User: This nanobody is designed against a DUF7344 domain-containing protein from Haladaptatus sp. W1.

Target: MTGRQTRESTIELAGRRDTTLSATMLFDVLASPHRRFILTHMSPENEITVDELARRLVIWETDRMVTDTVDENSHRIRTKLVHVHLPKLADKGLIDYDREQGTVVLRETEALDAIEQFLELTDHL

Starting nanobody: DVQLVESGGGLVQAGGSLRVSCAASGRTRRIGAMGWFRQAPGKEREFVAAINWSDGSTYYADSVKGRFTISRDSAKNTVYLQMNSLKPEDTAVYYCAAAPGWRISVRNFEELVDYWGQGTQVTVSS

This is the structural model for those sequences.
């Protein structure tokens, strides 16, 4: 059985084993405002539908926009969630994404804790 | 994993005052805003007030502006609703609610609620 080993530099916040997030992968995950929103604005371990997540993203983006456009923008955001954001977050073990059910669970993990600490630190100047 | 427990409801005469509180427990570090809804018999639940957990900004329904004040005690993970100049139409079950997120706008609170309390009855007699 051949396994693929990747050489990774992990951000050492808790001294934990087997974290798969390297510094490069951490920054890749956080490069998108939508992925940062998902990681900071979902209730961990609670199930949400992709449709509801898209709706919340649109509300967050369009804080000052007309409500009629929310449904149209939700479709666009849903497409990016399904094809880009959710697969990327699932590949890193940050969410469970059930494509058939159209559901997402943000997982309470050491990796999520590290991401939250990083985002809190940078938001404080 | 967040639990919200309301207290302080009761019977009060019109023109009177009452304070209700809501204590949050569990995974509270993810709470971005807390607030209150109410539901009168035979009516749909309606938004009352919300407070942003980090900056303390507030948002009120028009029907309660100037009469109700929401406040927080971050050390106790508790929000309060001070209700003054109460009217019979304020009679309802008052529900505590919480929304996740570190940087949410308090005016979006109603759309983002994930956690609900059991409710506390407020009755305003004429």
């Amino acid at each position: 059985m051949t396994g693929r080993q990747t050489r990774e530099s992990t951000i050492e916040l808790a001294g934990r084993r087997d974290t798969t997030l390297s510094a490069t992968m951490l920054f890749d995950v956080l490069a998108s405002p939508h992925r940062r929103f998902i990681l900071t604005h979902m209730s961990p371990e609670n199930e949400i539908t992709v449709d509801e997540l898209a709706r919340r993203l649109v509300i967050w983006e369009t804080d000052r926009m007309v409500t009629d456009t929310v449904d149209e923008n939700s479709h666009r955001i849903r497409t990016k969630l399904v094809h880009v954001h959710l697969p990327k977050l699932a590949d890193k073990g940050l969410i469970d994404y059930d494509r058939e059910q159209g559901t997402v669970v943000l997982r309470e993990t050491e990796a999520l804790d590290a991401i939250e600490q990083f985002l809190e630190l940078t938001d404080h100047l | 994993d967040v639990q919200l427990v309301e207290s302080g409801g009761g019977l009060v005469q019109a023109g009177g005052s009452l304070r209700v509180s809501c204590a949050a427990s569990g995974r509270t570090r993810r709470i971005g805003a807390m607030g209150w809804f109410r539901q009168a018999p035979g009516k749909e639940r309606e938004f009352v007030a919300a407070i942003n957990w980090s900056d303390g900004s507030t948002y009120y329904a028009d029907s309660v502006k100037g009469r109700f004040t929401i406040s927080r005690d971050s050390a106790k993970n508790t929000v309060y609703l001070q209700m003054n100049s109460l009217k019979p139409e304020d009679t309802a079950v008052y529900y505590c609610a919480a929304a996740p997120g570190w940087r949410i706008s308090v005016r979006n609170f109603e759309e983002l609620v994930d956690y609900w309390g059991q409710g506390t009855q407020v009755t305003v007699s004429s």

How does it sit?

Model: All structures and binding outcomes here are computed, not measured. Numbering is sequential along each chain, without an antibody scheme.

In CDR1, Arg27, Arg29 and Arg30 pair with the target's acidic Glu108, Asp113 and Glu116. CDR3 lies across target Thr40 to Ser43 and reaches Arg55, Arg56 and Ile59. This design is the first template, the best so far against which a trial is compared.

User: How does predicted affinity change with Pro100→Leu in CDR3?

Model: It holds about steady. Proline rests against target His41 and Met42. Leucine touches His41 and Ser43 and makes a backbone hydrogen bond to His41, but binder Asp114 loses its bond to Ser43. The template stays.

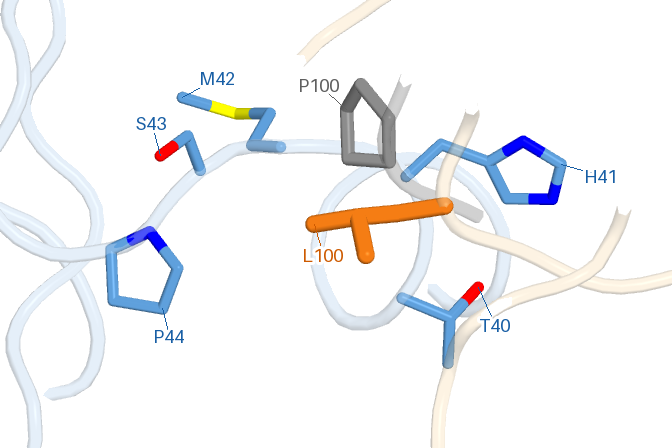
Pro100→Leu near target His41, Met42 and Ser43, with the old side chain gray, the new one orange and target residues blue. These views use one predicted model apiece and draw its polar contacts as dashes; only those that persist from model to model count as bonds in the text.

User: What is the expected effect of Arg30→Tyr/Pro100→Ala/Arg103→Ser?

Model: Much weaker binding is expected, with no reliable placement of the binder. The substitutions remove arginines paired with target Glu116 and Asp123, and the proline against His41. Lost charge pairing may matter, but no substitution is isolated.

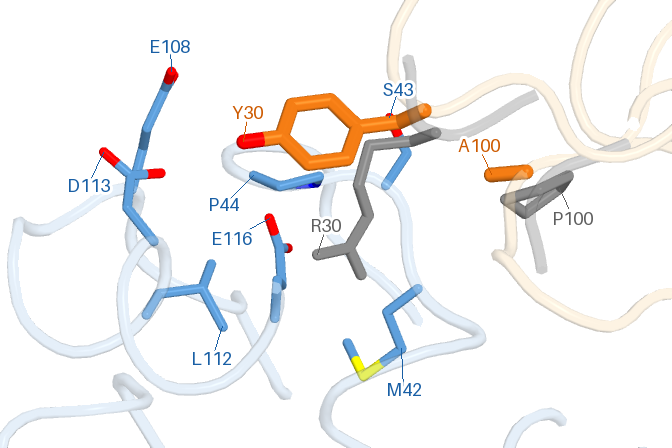
Arg30→Tyr/Pro100→Ala with target Met42, Pro44 and Glu116.

User: Does Glu111→Phe in CDR3 give stronger predicted binding than the template?

Model: Yes, and this becomes the template. Glutamate's salt bridge and backbone bond to target Arg55 give way to a ring against Ile59, while binder Val113 gains a backbone bond to target Arg56. Covering a hydrophobic side chain is probably worth more here than the charge pair.

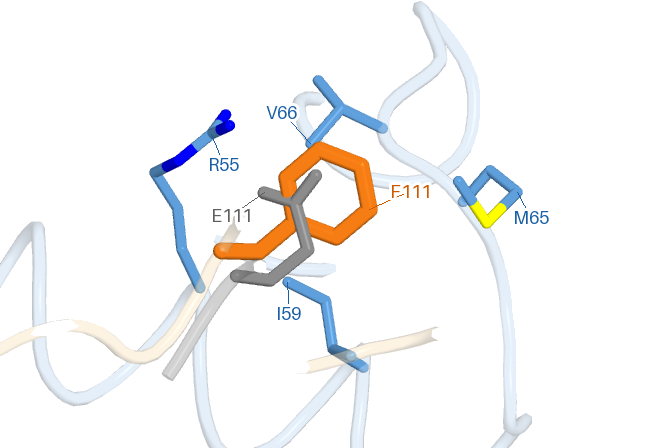
Glu111→Phe with target Arg55, Ile59 and Met65.

User: Describe the change in predicted affinity from Asp114→Asn in CDR3.

Model: It rises, so Asn114 is carried forward. Aspartate bonds to target Ser43 and forms a salt bridge with Arg56. Asparagine hydrogen-bonds to both and adds the His41 backbone, plausibly because an amide can donate as well as accept. The pose also shifts, bringing binder Arg27 to target Asp113 and Glu116, so the gain may not be purely local.

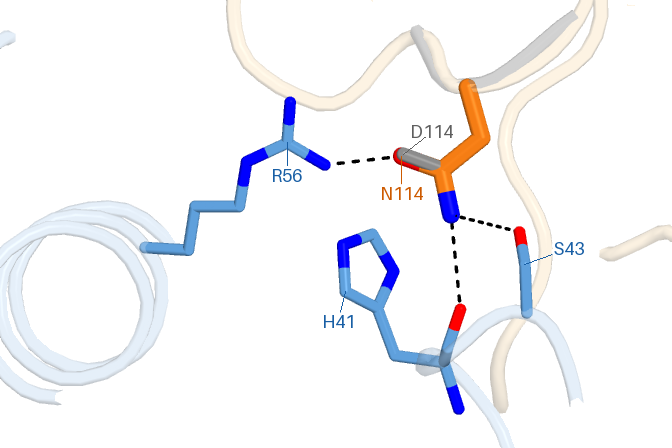
Asp114→Asn with target His41, Ser43 and Arg56, the old binder overlaid on the new pose.

User: What should Gly101→Ala do to binding?

Model: It is expected to diminish binding greatly. This CDR3 glycine bonds backbone to backbone with target Thr40, whereas alanine holds no lasting contact. The neighboring Trp102 also leaves target Pro33 and Arg36. The loop may need glycine's small size or backbone freedom.

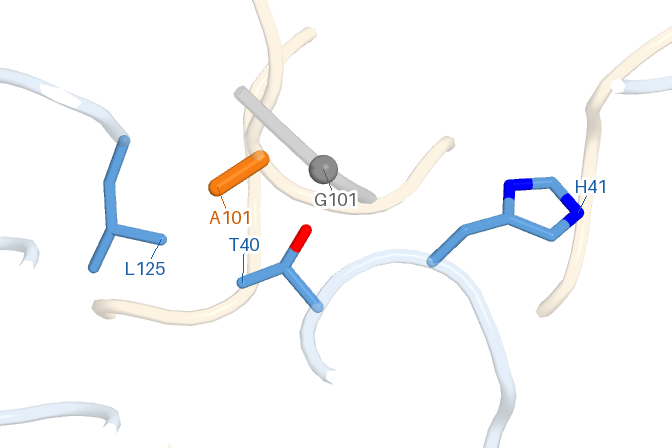
Gly101→Ala near target Thr40 and His41.

User: Is Pro100→Val/Arg103→Phe/Phe111→Ser predicted to bind more strongly than the template?

Model: No, far more weakly. Val100 still touches target His41 but lacks the backbone bond, and Phe103 loses arginine's backbone bond to Trp60. Ser111 keeps Ile59 and bonds to Arg55, but gives up Met65. Binder Trp102 loses several contacts too. The blame cannot be divided.

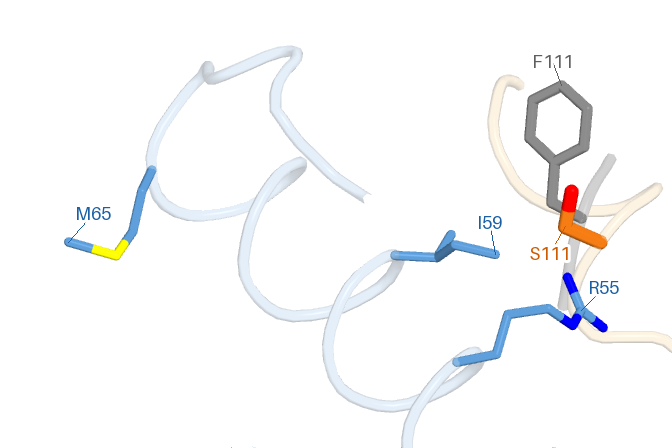
Phe111→Ser with target Arg55, Ile59 and Met65.

User: Which way does predicted affinity move with Leu112→Met in the binder's CDR3?

Model: It falls, so leucine stays. Leucine nestles among target His41, Arg56, Ile59 and Trp60. Methionine trades His41 for Phe37 and adds a backbone bond to Arg56, while binder Arg103 and Asn108 lose bonds to target Trp60 and Ile59. The longer chain may unsettle the surrounding loop.

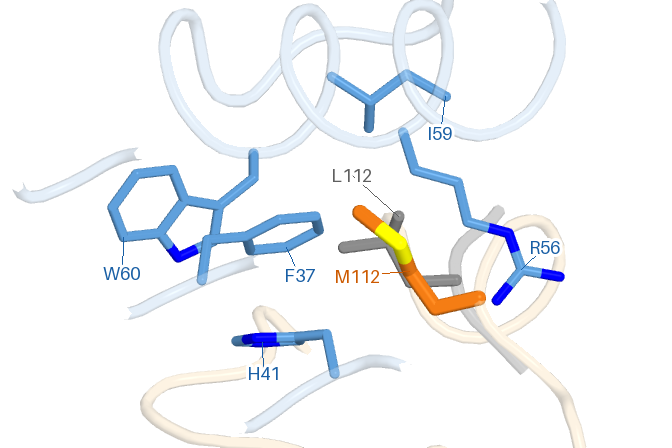
Leu112→Met among target Phe37, His41, Arg56, Ile59 and Trp60.

User: What effect is expected from Trp102→Tyr/Asn108→Gln/Asn114→Asp?

Model: Diminished binding is expected. Tyr102 keeps the backbone bonds to target Thr40 and Trp60, but the smaller ring drops its packing with Pro33, Trp60 and His124, touching Thr40 and Leu119 instead. Gln108 adds a bond to the Trp60 backbone and loses one to Asp63. Asp114 forfeits the His41 bond, undoing an earlier gain, though its share of this loss is unknown.

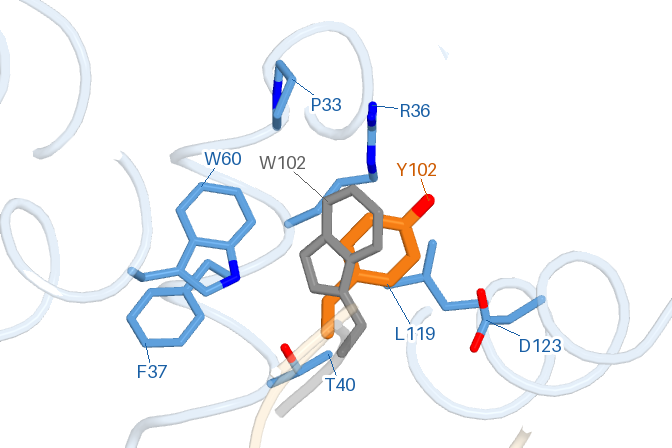
Trp102→Tyr with target Pro33, Arg36, Thr40, Trp60 and Leu119.

User: Does Arg107→Met in CDR3 strengthen predicted binding?

Model: No, it roughly matches the template, which stays. The salt bridge to target Asp63 disappears and methionine finds no stable partner, suggesting that this charge pair contributes little.

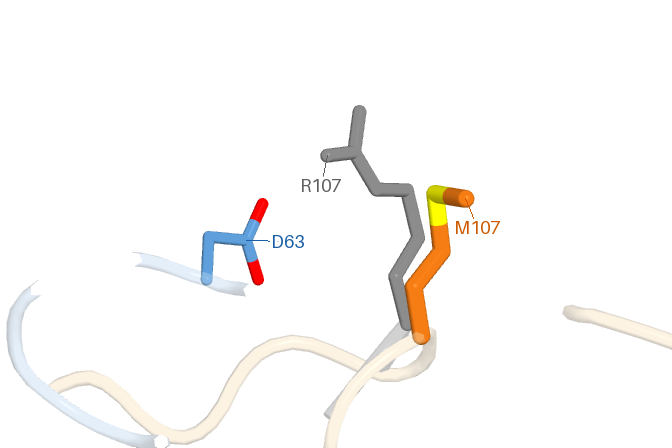
Arg107→Met near target Asp63.

User: How does predicted affinity respond to Gly101→Ser/Trp102→Ser/Asn114→Gln?

Model: It falls sharply, and no dependable binding mode emerges. The substitutions alter the glycine bonded to target Thr40, the large ring against Pro33, Arg36 and Trp60, and the amide bonded to His41. Losing glycine alone might suffice, judging by Gly101→Ala, but this trial cannot tell.

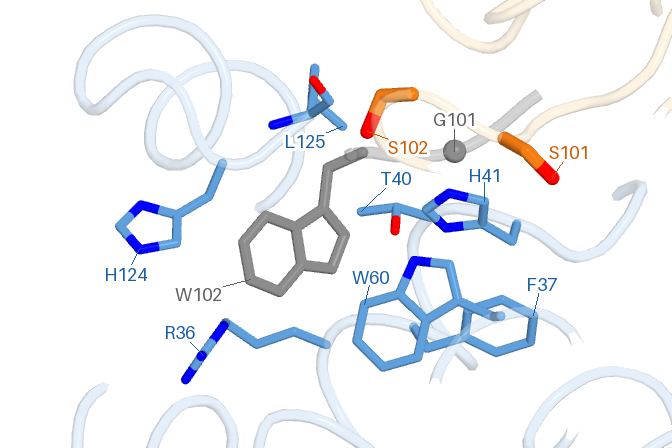
Trp102→Ser/Gly101→Ser with target Arg36, Thr40, His41 and Trp60.

User: What is the expected effect of Arg27→Asn/Arg107→Glu/Phe111→Trp?

Model: Binding is expected to weaken greatly. Arg27's salt bridges to target Glu108, Asp113 and Glu116 vanish, and asparagine only grazes Pro44 and Glu108. Glu107 loses the pairing with Asp63, while Trp111 keeps Ile59 and swaps Met65 for Val66. Leaving the acidic patch is a plausible cause, though not an isolated one.

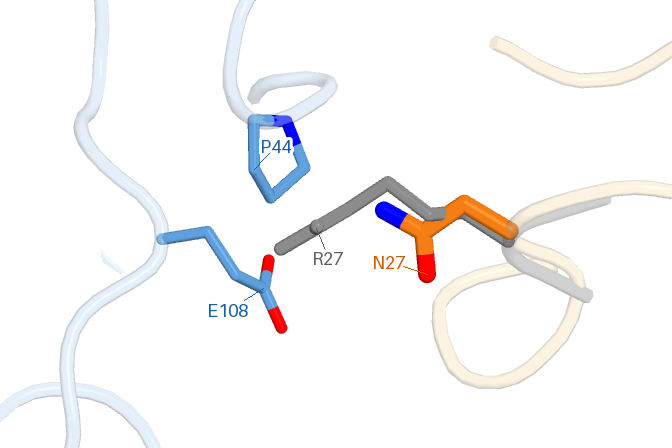
Arg27→Asn near target Pro44 and Glu108, the old binder overlaid on the new pose.

User: Does Gly101→Arg improve on the template's predicted binding?

Model: No, it is far weaker. Arginine reaches target Leu125, but the Thr40 backbone bond goes, as do the backbone bonds of binder Pro100 and Trp102. Small and large replacements both do badly, suggesting that the loop needs glycine to lie close.

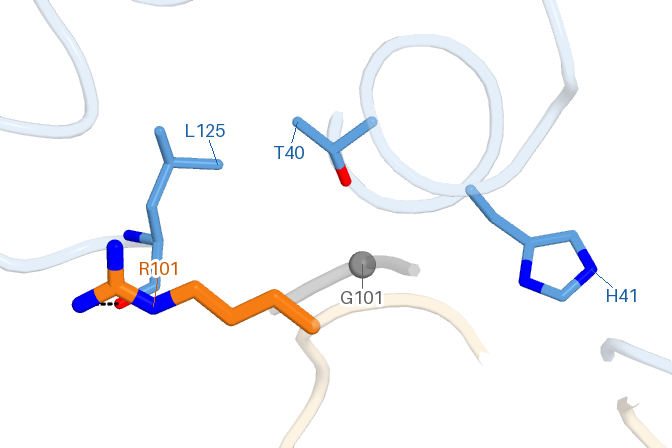
Gly101→Arg with target Thr40, His41 and Leu125.

User: Describe the change in predicted affinity from Ile104→Leu in CDR3.

Model: There is essentially none, and isoleucine stays. Both isomers only brush target Phe37 and Trp60, so their branching probably matters little.

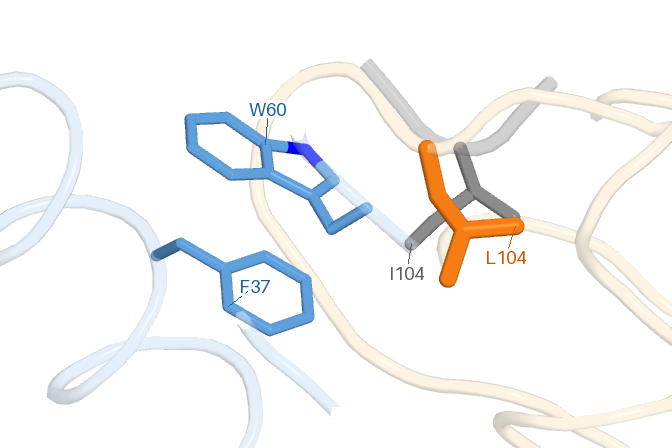
Ile104→Leu near target Phe37 and Trp60.

User: What is Phe111→Tyr expected to do?

Model: It should have little effect on binding, so phenylalanine stays. Tyrosine keeps target Ile59 but loses Met65, and its hydroxyl finds no partner. The ring against Ile59 seems to be the useful part.

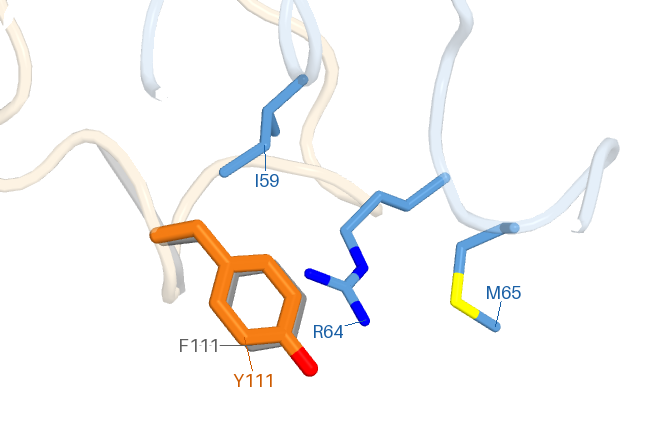
Phe111→Tyr with target Ile59, Arg64 and Met65.

User: Does Pro100→Leu/Ser105→Lys/Asn108→Gln bring stronger predicted binding?

Model: Yes, and all three CDR3 substitutions enter the template. Leu100 keeps proline's contacts with target His41. Lys105 turns a hydrogen bond with Asp63 into a salt bridge. The longer Gln108 keeps its bonds to Ile59 and Asp63 and adds the Trp60 backbone. Binder Trp102 also gains a bond to target Asp123, while Asn114 loses Ser43. Better polar pairing may explain the gain, but no single substitution can be credited.

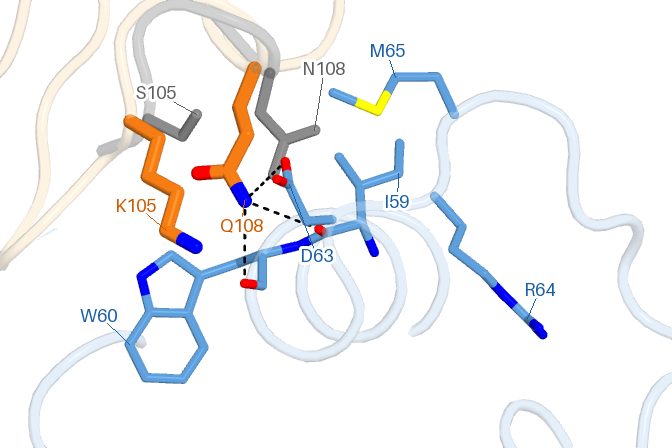
Asn108→Gln/Ser105→Lys with target Ile59, Trp60 and Asp63.

User: How does predicted affinity change with Ile104→Leu on this template?

Model: It holds about steady, and the template is unchanged. Isoleucine skims target Phe37 and Trp60, and leucine only Trp60, so the position still looks peripheral.

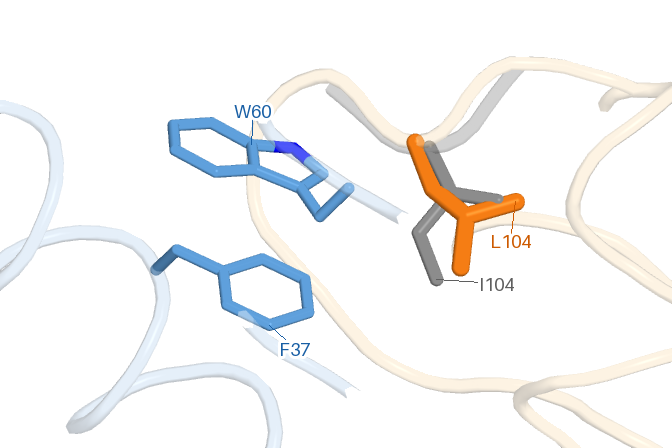
Ile104→Leu beside target Phe37 and Trp60.

User: Which design is best overall?

Model: The one carrying Pro100→Leu/Ser105→Lys/Asn108→Gln/Glu111→Phe/Asp114→Asn. It has a confidently modelled interface and is predicted to bind far better than the start.

Final nanobody: DVQLVESGGGLVQAGGSLRVSCAASGRTRRIGAMGWFRQAPGKEREFVAAINWSDGSTYYADSVKGRFTISRDSAKNTVYLQMNSLKPEDTAVYYCAAALGWRIKVRQFEFLVNYWGQGTQVTVSS

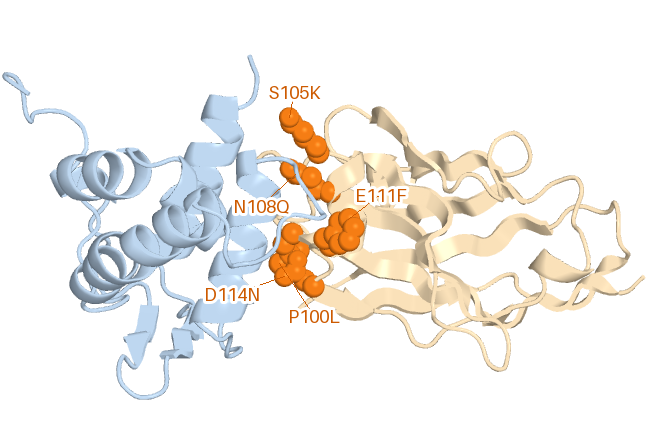
The whole final complex, with the target pale blue, the binder pale orange and side chains that differ from the start as orange spheres.

User: What does this target want from a binder?

Model: The predictions favor a CDR3 lying close against the target's helices, with Gly101 letting it approach Thr40 and Trp102 spanning Pro33, Arg36 and Trp60. They favor a phenylalanine or tyrosine ring at binder 111 against target Ile59, leucine over methionine at binder 112, and a neutral amide at binder 114 for the target's His41 backbone.

Around this core, the best design offers Arg27 and Arg30 to the acidic patch around target Glu116, Arg103 to Asp123, and Lys105 and Gln108 to the region of Trp60 and Asp63. These are tested only in combinations. Binder positions 100, 104 and 107 tolerate the single substitutions tried.

Above all, the predictions argue against replacing Gly101, and more tentatively against shrinking Trp102 or removing Arg27 or Arg30. A salt bridge is not automatically the best choice: at binder 111 and 114, uncharged side chains are predicted to bind better.